# Fitting an antibody to an acidic, helical surface

An acidic protein surface poses a chemical problem: its carboxylates are comfortable in water, so a binder that covers them must supply new partners while also fitting the nonpolar groups between them. The target here, a colicin D immunity protein domain-containing protein, presents such a site, mostly helical, with aspartates and glutamates among aromatic rings and arginines.

Target sequence: MSIDLINLAKSAAKKEITADDFETKFFEGWRLEGESGVLAKDSKNIADCLYVIFDLAERYTSHPDRESYELDERALRAELEKALKNHGFL

Starting antibody Fv: VH: QVQLVQSGAEVKKPGASVKVSCKASGYNFLLAYIHWVRQAPGQGLEWMGYINPLYGFSKYAQNFQDRVTMTRDTSISTAYMELSRLRSDDTAVYYCARGVHLLSIYGAFAYWGQGTTVTVSS VL: DIVMSQSPSSLSASVGDRVTITCKSSQSLYSSKLLKNRLAWYQQKPGKSPKLLIYWASTRASGVPDRFSGSGSGTDFTLTISSLQPEDFATYYCQQYSKGVTFGQGTKLEIK

This is the structural model for those sequences.
């Protein structure tokens, strides 16, 4: 369920899981929900929030030689918090 | 329908600057990167960079890093590319482009502006 | 930067022919996050904007005829036109979108 992906992002923002665990579980859940058609059933607010979260997850890297547009763990958590607040999930 | 409509042709002298606009419609402007690609006469496609309209950050191709600025005005769903210190070899068609899906930072470009011809001559 | 090399630079073929164009990248384009290769193919006719044909190496874009197909993985990719039509006269570009964006130099297809 797409709300599960929102809850995963909340857990990452609250430091309840690592950024690497978030990345792995988010893309696993994204692929499964896309395959099952669950993403197509989301409200606009959930879908818009998940698009922002997807962009953040795609830009996250654990590598220390990251590009200026890429996010480390601290930046990822801060941007996840912003996205969640902006869409009313925090 | 997604549309990207660019500003009209420009004729410039060497040393001047040019600012090309790209007005987006048919989707949420904030949720997709806008890329800029140019094509000199008889040449291939050359990527110049992108802007994230939501946050306003940009990445520029190495060859343009010190001469290009990409901005946006979210109130009118418009992206801008400004190229300074123009040279004759900057003569090209300049395109804005958007990825096939809102989900990908670097997506494949399904939507292109009509192109803006910039001619740099003495 | 990831370098994209296309082959051939130009070719001529007859209507009905099967045509292949290859593209090689200097680094793998595979994304373990998406389980996809970040490779696209474009068609461009004179005076027109490029048209997306294929993305994720093998996914046909909306409205693109079935005669166009993409294949390959990692660093080696192929665009195939299974039965060439008169309207397929164009220049074809591959594009990586794994690290920044880089286009191949293009392949000019002439139909005789």

All structures and binding outcomes here are computed predictions, not experimental findings. H: and L: mark the binder's heavy and light chains, and target residues carry no prefix. Numbering is sequential along each chain. Each round modifies the incumbent, the best design so far.

## Round 1: H:Y33R/L:R38K

Does H:Y33R/L:R38K tighten or loosen binding? The prediction is that it loosens it. In the starting design, H:Y33 in CDR-H1 rests against D55 and hydrogen-bonds to it, while L:R38 in CDR-L1 forms a salt bridge with E58. The variant cannot be placed reliably, so its contacts are unknown. Offering positive charges to these acids is apparently not enough.

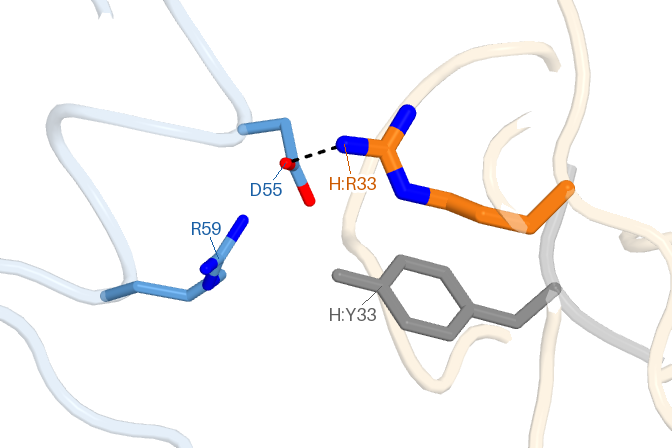
H:Y33R near D55 and R59, with the old side chain gray, the new one orange and target residues blue. The close-ups each come from a single predicted structure, whose polar contacts are dashed; the description keeps to bonds found in a majority of the models.

## Round 2: H:F57D/H:I105Y

Does H:F57D/H:I105Y reduce affinity? Yes, predicted affinity falls. H:F57 in CDR-H2 and H:I105 in CDR-H3 both lie against R59 and Y69, and H:I105 also touches E58 and hydrogen-bonds to it through the backbone. No dependable pose emerges for the variant. Aspartate may sacrifice useful packing, or tyrosine may be too bulky.

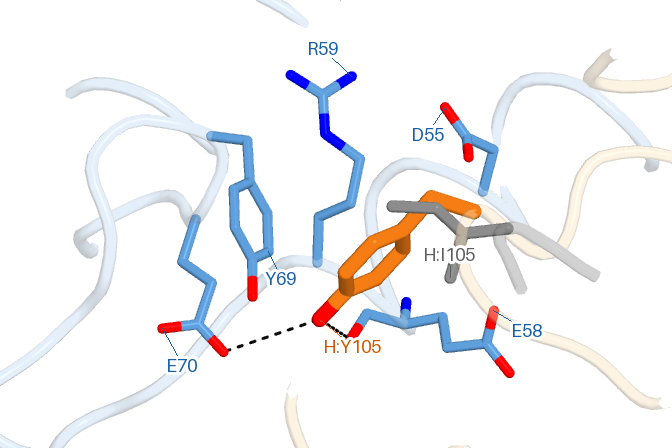
H:I105Y beside target residues E58, R59 and Y69.

## Round 3: H:P53V

How should H:P53V bind relative to the incumbent? Binding is expected to improve, and the substitution is carried forward. Neither proline nor valine at this CDR-H2 position keeps a steady contact with the target, so direct contacts do not explain the gain. Removing proline's backbone constraint may let neighboring residues settle more favorably.

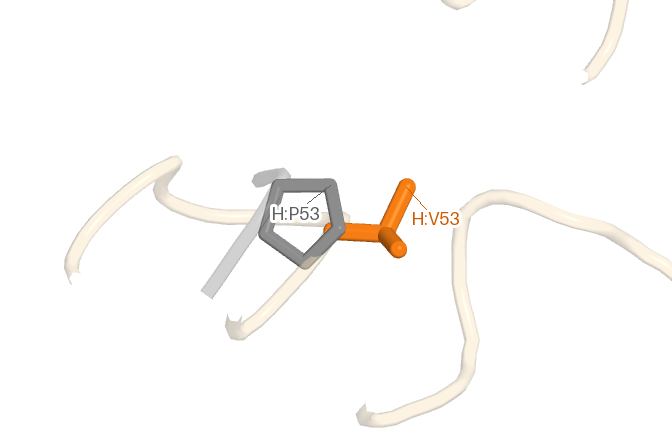
H:P53V, with no target residue close enough to draw.

## Round 4: H:Y33L/L:L34D

Is H:Y33L/L:L34D predicted to improve on the incumbent? No, it is a large step backward. Leucine cannot reproduce the hydrogen bond from H:Y33 to D55. In CDR-L1, aspartate puts a charge where L:L34 meets the rings of F27 and F54. Either mismatch could be costly, but the variant has no trustworthy pose to inspect.

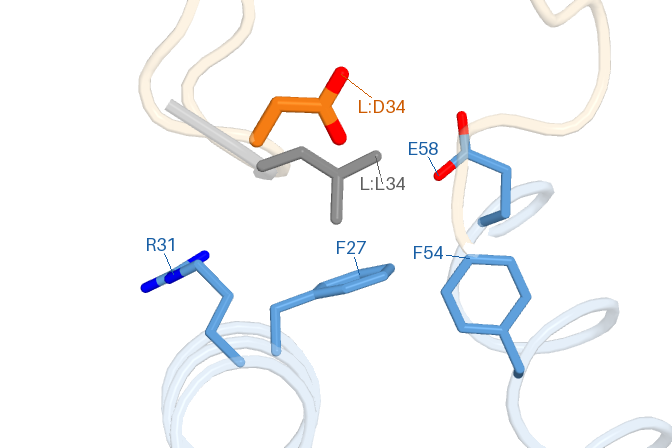
L:L34D among target residues F27, R31, F54 and E58.

## Round 5: H:I105F

What does H:I105F do to binding? It weakens predicted binding. In the incumbent, isoleucine touches Y69 and its backbone hydrogen-bonds to E58. Phenylalanine spreads across E58, R59 and Y69, but the backbone bond disappears, as does the bond from H:S104 to E58. The ring seems to gain packing at the expense of the loop's hydrogen-bonding geometry.

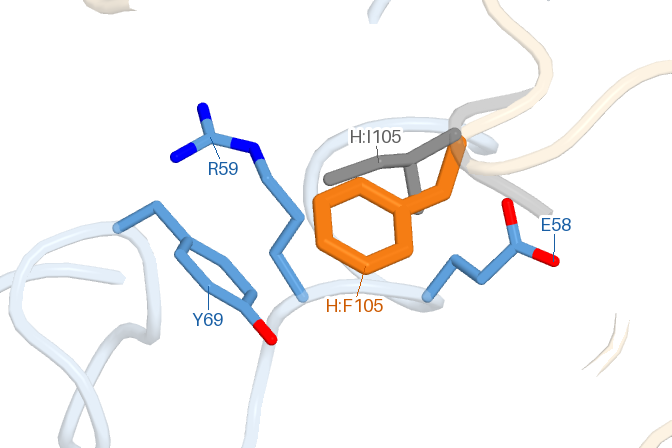
H:I105F with target residues E58, R59 and Y69.

## Round 6: H:L54W/H:L103R

Would H:L54W/H:L103R make this a poorer binder? Yes, a much poorer one is predicted. H:L54 in CDR-H2 sits against V52, and H:L103 in CDR-H3 covers Y51, V52 and D55. Both replacements are larger and could crowd this shared patch, although the variant's placement is too uncertain to show it.

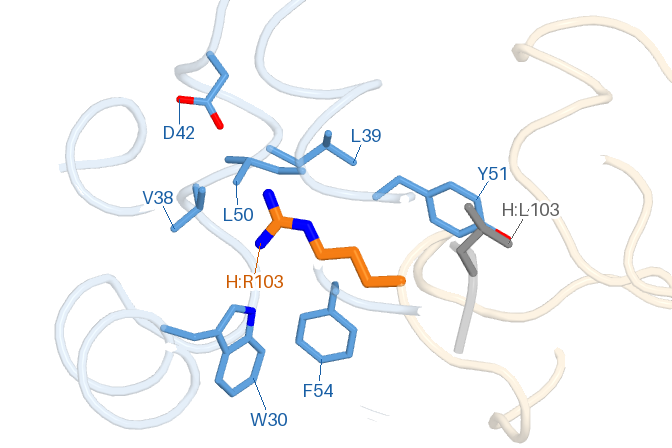
H:L103R amid target residues including W30, D42, Y51 and F54.

## Round 7: H:L103Q

With H:L103Q, is binding tighter or looser? Looser, according to the prediction. Glutamine keeps leucine's contact with Y51 but trades V52 and D55 for W30 and F54. H:S104 again loses its hydrogen bond to E58, suggesting that the redirected polar side chain disturbs the adjoining loop.

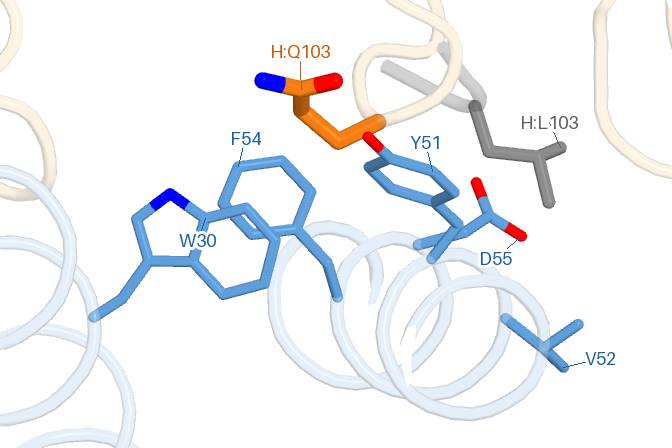
H:L103Q with target residues W30, Y51, V52, F54 and D55.

## Round 8: H:Y50R

Does H:Y50R lower affinity for the target? Yes, computed affinity drops sharply. H:Y50 in CDR-H2 only grazes Y69, and the arginine variant yields no reliable pose. So faint a contact does not explain the loss. The tyrosine may instead support the binder's own loops.

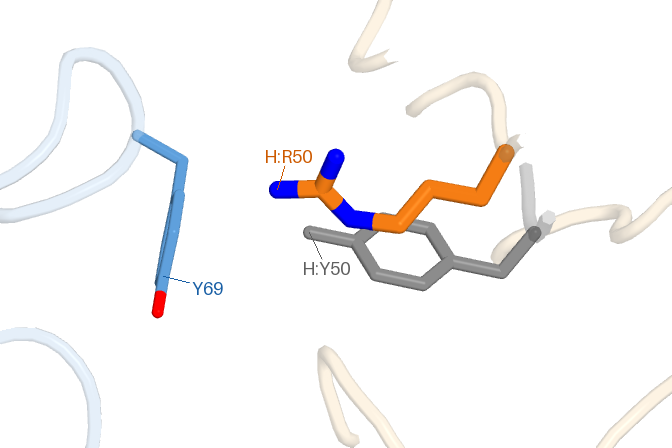
H:Y50R near target residue Y69.

## Round 9: H:L54I

What outcome is expected for H:L54I? Binding is predicted to be greatly impaired. Leucine contacts V52, whereas the isoleucine variant cannot be positioned with confidence. The two side chains match in size, but isoleucine branches closer to the backbone. Shape therefore seems to matter here beyond simple hydrophobicity.

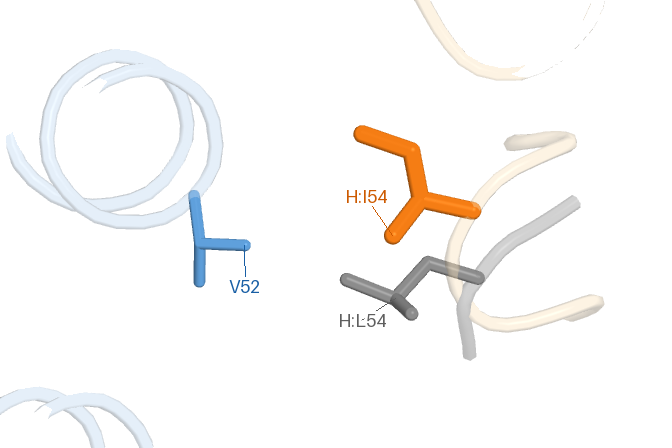
H:L54I beside target residue V52.

## Round 10: H:L103G/L:K33R

Is H:L103G/L:K33R a predicted improvement? Yes, a large one, and it becomes the incumbent. Glycine gives up leucine's packing and merely brushes Y51, F54, D55 and E58. In CDR-L1, arginine preserves lysine's network: packing with E23 and F27, a salt bridge to E23, a bond from its own backbone to R31, and hydrogen bonds to the backbones of A57, E58 and Y60. It also adds packing against E58. Elsewhere, H:Y55 gains contact with E79, while L:L34 leaves F27.

Arginine's broad guanidinium may fill this polar site better, and glycine may relieve strain in CDR-H3. This round cannot divide the credit.

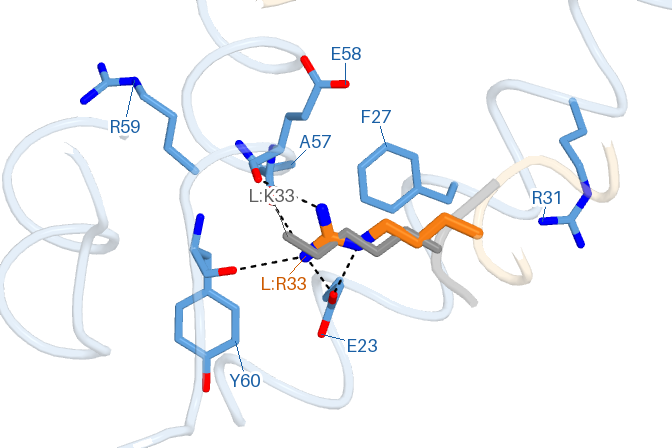
L:K33R among target residues including E23, F27, R31, E58 and Y60.

## Round 11: H:L102F/H:G103S

How does H:L102F/H:G103S affect binding? It greatly weakens modelled binding. In CDR-H3, H:L102 rests on Y51, but phenylalanine meets W30, L50 and F54 instead. Serine, like glycine, makes only glancing contact. The hydrogen bonds from H:N28 to D48 and from the backbone of L:R33 to R31 both vanish, which suggests that the added bulk shifts the wider interface.

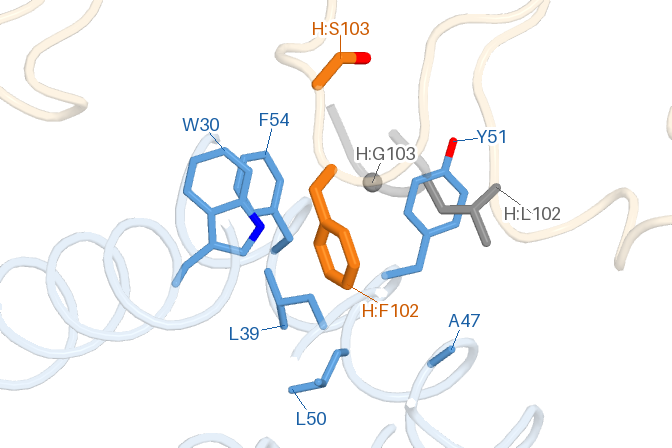
H:L102F/H:G103S near W30, L50, Y51 and F54, with the old binder laid onto the new pose.

## Round 12: H:I105K/L:L35G

Suppose H:I105K/L:L35G is present: does binding suffer? Yes, severely, by prediction. H:I105 lies against R59 and Y69, and L:L35 in CDR-L1 against R31. Lysine could be repelled by R59, while glycine removes the side chain that meets R31. Without a credible pose for the variant, both explanations remain conjecture.

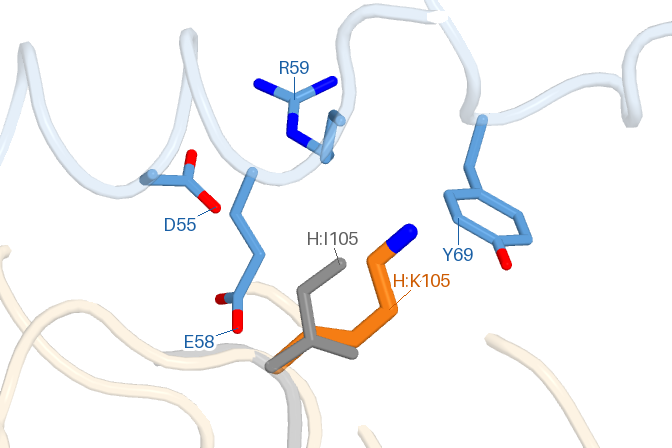
H:I105K near D55, E58, R59 and Y69, with the variant laid onto the earlier design's pose.

## Round 13: H:Y55F

Is binding tightened or loosened by H:Y55F? Seemingly neither: the prediction is about the same, and tyrosine stays. Phenylalanine at this CDR-H2 position retains the packing with L56 and R59 but loses both the contact and the hydrogen bond with E79. That bond may be worth little because water can replace it.

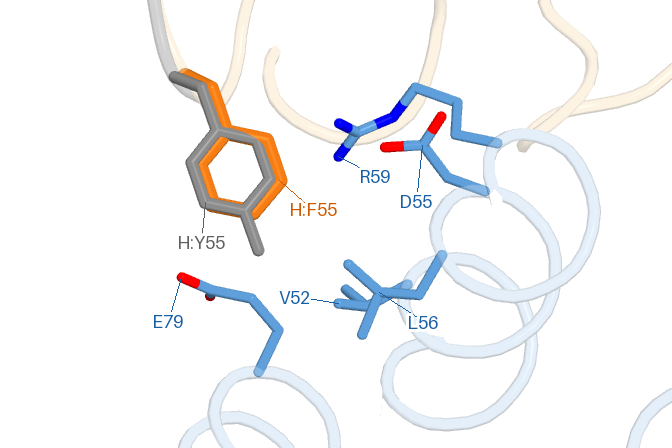
H:Y55F with target residues including L56, R59 and E79.

## Round 14: H:Y33R/L:R33K

Does H:Y33R/L:R33K cost affinity? Yes, the predicted loss is large. H:R33 replaces tyrosine's hydrogen bond and packing at D55 with a salt bridge, but approaches the like-charged R59. L:K33 keeps its contacts with E23 and F27 while losing the hydrogen bonds to R31, A57, E58 and Y60. The bond from H:N28 to D48 also goes.

New contacts from H:K59 to E67 and Y69, and from L:L34 to F27, do not compensate. Lysine makes those hydrogen bonds before round 10, so the reversion alone may not explain their loss.

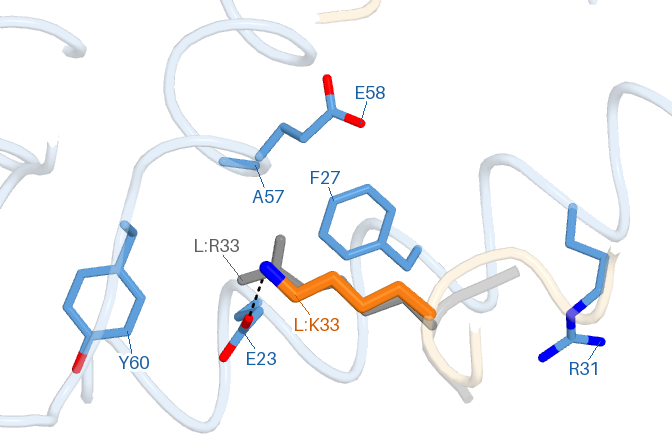
L:R33K with target residues E23, F27, R31, A57, E58 and Y60.

## Round 15: H:S104M/H:I105E

How is H:S104M/H:I105E expected to compare with the incumbent? Predicted binding improves, and both CDR-H3 substitutions are kept. Serine only skims F54 and E58, whereas methionine settles against F54. Glutamate retains the backbone bond to E58, but gives up packing with R59 and Y69 and brings its negative charge near E58. H:K59 gains packing and a hydrogen bond with Y69, while L:R33 loses its packing against E23 and its bond to Y60.

The gains at F54 and Y69 plausibly outweigh these costs. Whether glutamate itself helps is unresolved.

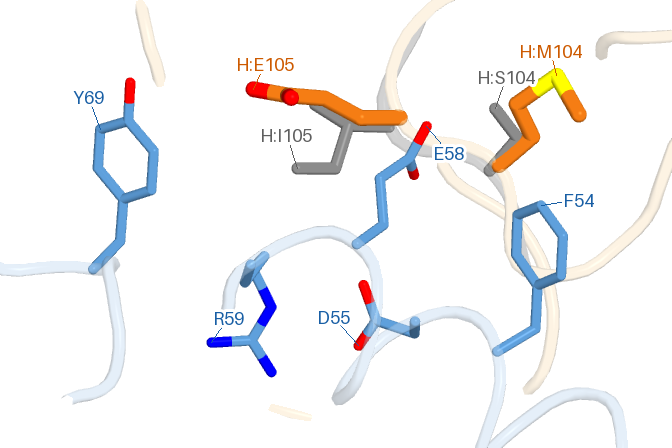
H:S104M/H:I105E beside target residues F54, D55, E58, R59 and Y69.

## Round 16: H:G107S

Does the prediction put H:G107S ahead of the incumbent? No, they are roughly equal, and glycine stays. Neither residue at this CDR-H3 position makes lasting contact with the target, and there appears to be room for a small side chain.

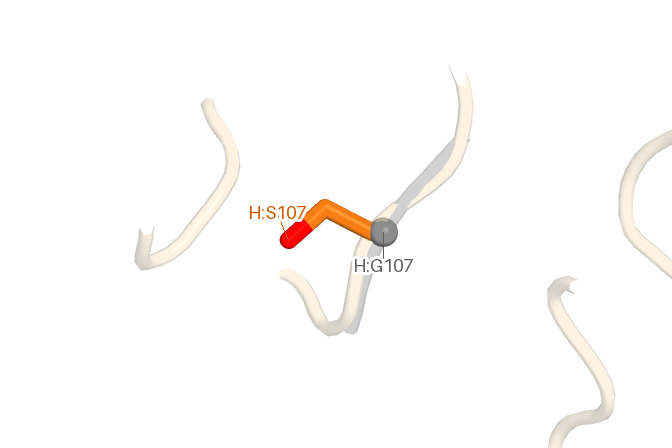
H:G107S, with no target residue near enough to show.

## The final design

The best design comes from round 15 and carries H:P53V/H:L103G/H:S104M/H:I105E/L:K33R. It is predicted to bind far better than the start, and its interface is modelled with confidence.

Final sequence: VH: QVQLVQSGAEVKKPGASVKVSCKASGYNFLLAYIHWVRQAPGQGLEWMGYINVLYGFSKYAQNFQDRVTMTRDTSISTAYMELSRLRSDDTAVYYCARGVHLGMEYGAFAYWGQGTTVTVSS VL: DIVMSQSPSSLSASVGDRVTITCKSSQSLYSSRLLKNRLAWYQQKPGKSPKLLIYWASTRASGVPDRFSGSGSGTDFTLTISSLQPEDFATYYCQQYSKGVTFGQGTKLEIK

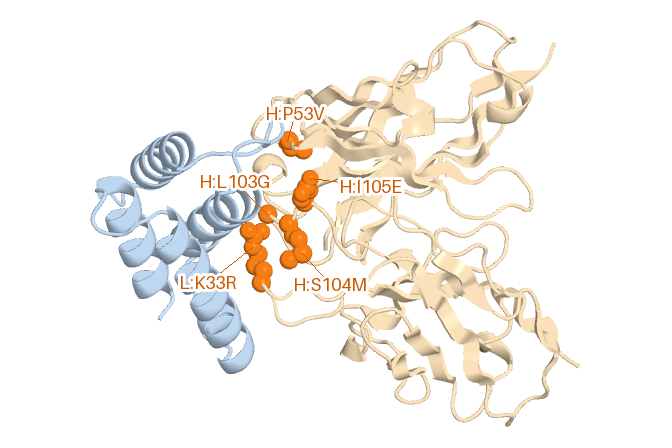
The final complex, with the target pale blue, the binder pale orange and side chains that differ from the start as orange spheres.

## What this target wants

The predictions favor well-placed partners for the target's acids. L:R33 pairs with E23 while reaching F27 and the backbone of E58, and L:R38 forms a salt bridge with E58. Neutral groups serve elsewhere: H:Y33 and H:N52 hydrogen-bond to D55, and H:N28 to D48.

Around these, the favored design supplies fitted nonpolar surfaces: H:L54 on V52, H:L31 and H:L102 on Y51, H:M104 on F54, H:F57 on R59 and Y69, and L:L35 on R31. The hydroxyl of H:Y55 appears dispensable. H:V53 helps without steady target contact, whereas H:G103, L:R33, H:M104 and H:E105 are supported only by paired substitutions.

The predictions disfavor isoleucine at H:54, glutamine at H:103, phenylalanine at H:105 and added bulk across H:102 and H:103 together. Every variant that adds a positive charge also fares worse, despite the acidic target, though most carry a second substitution. Preserving loop shape and existing hydrogen bonds appears to matter more than matching the target's overall charge.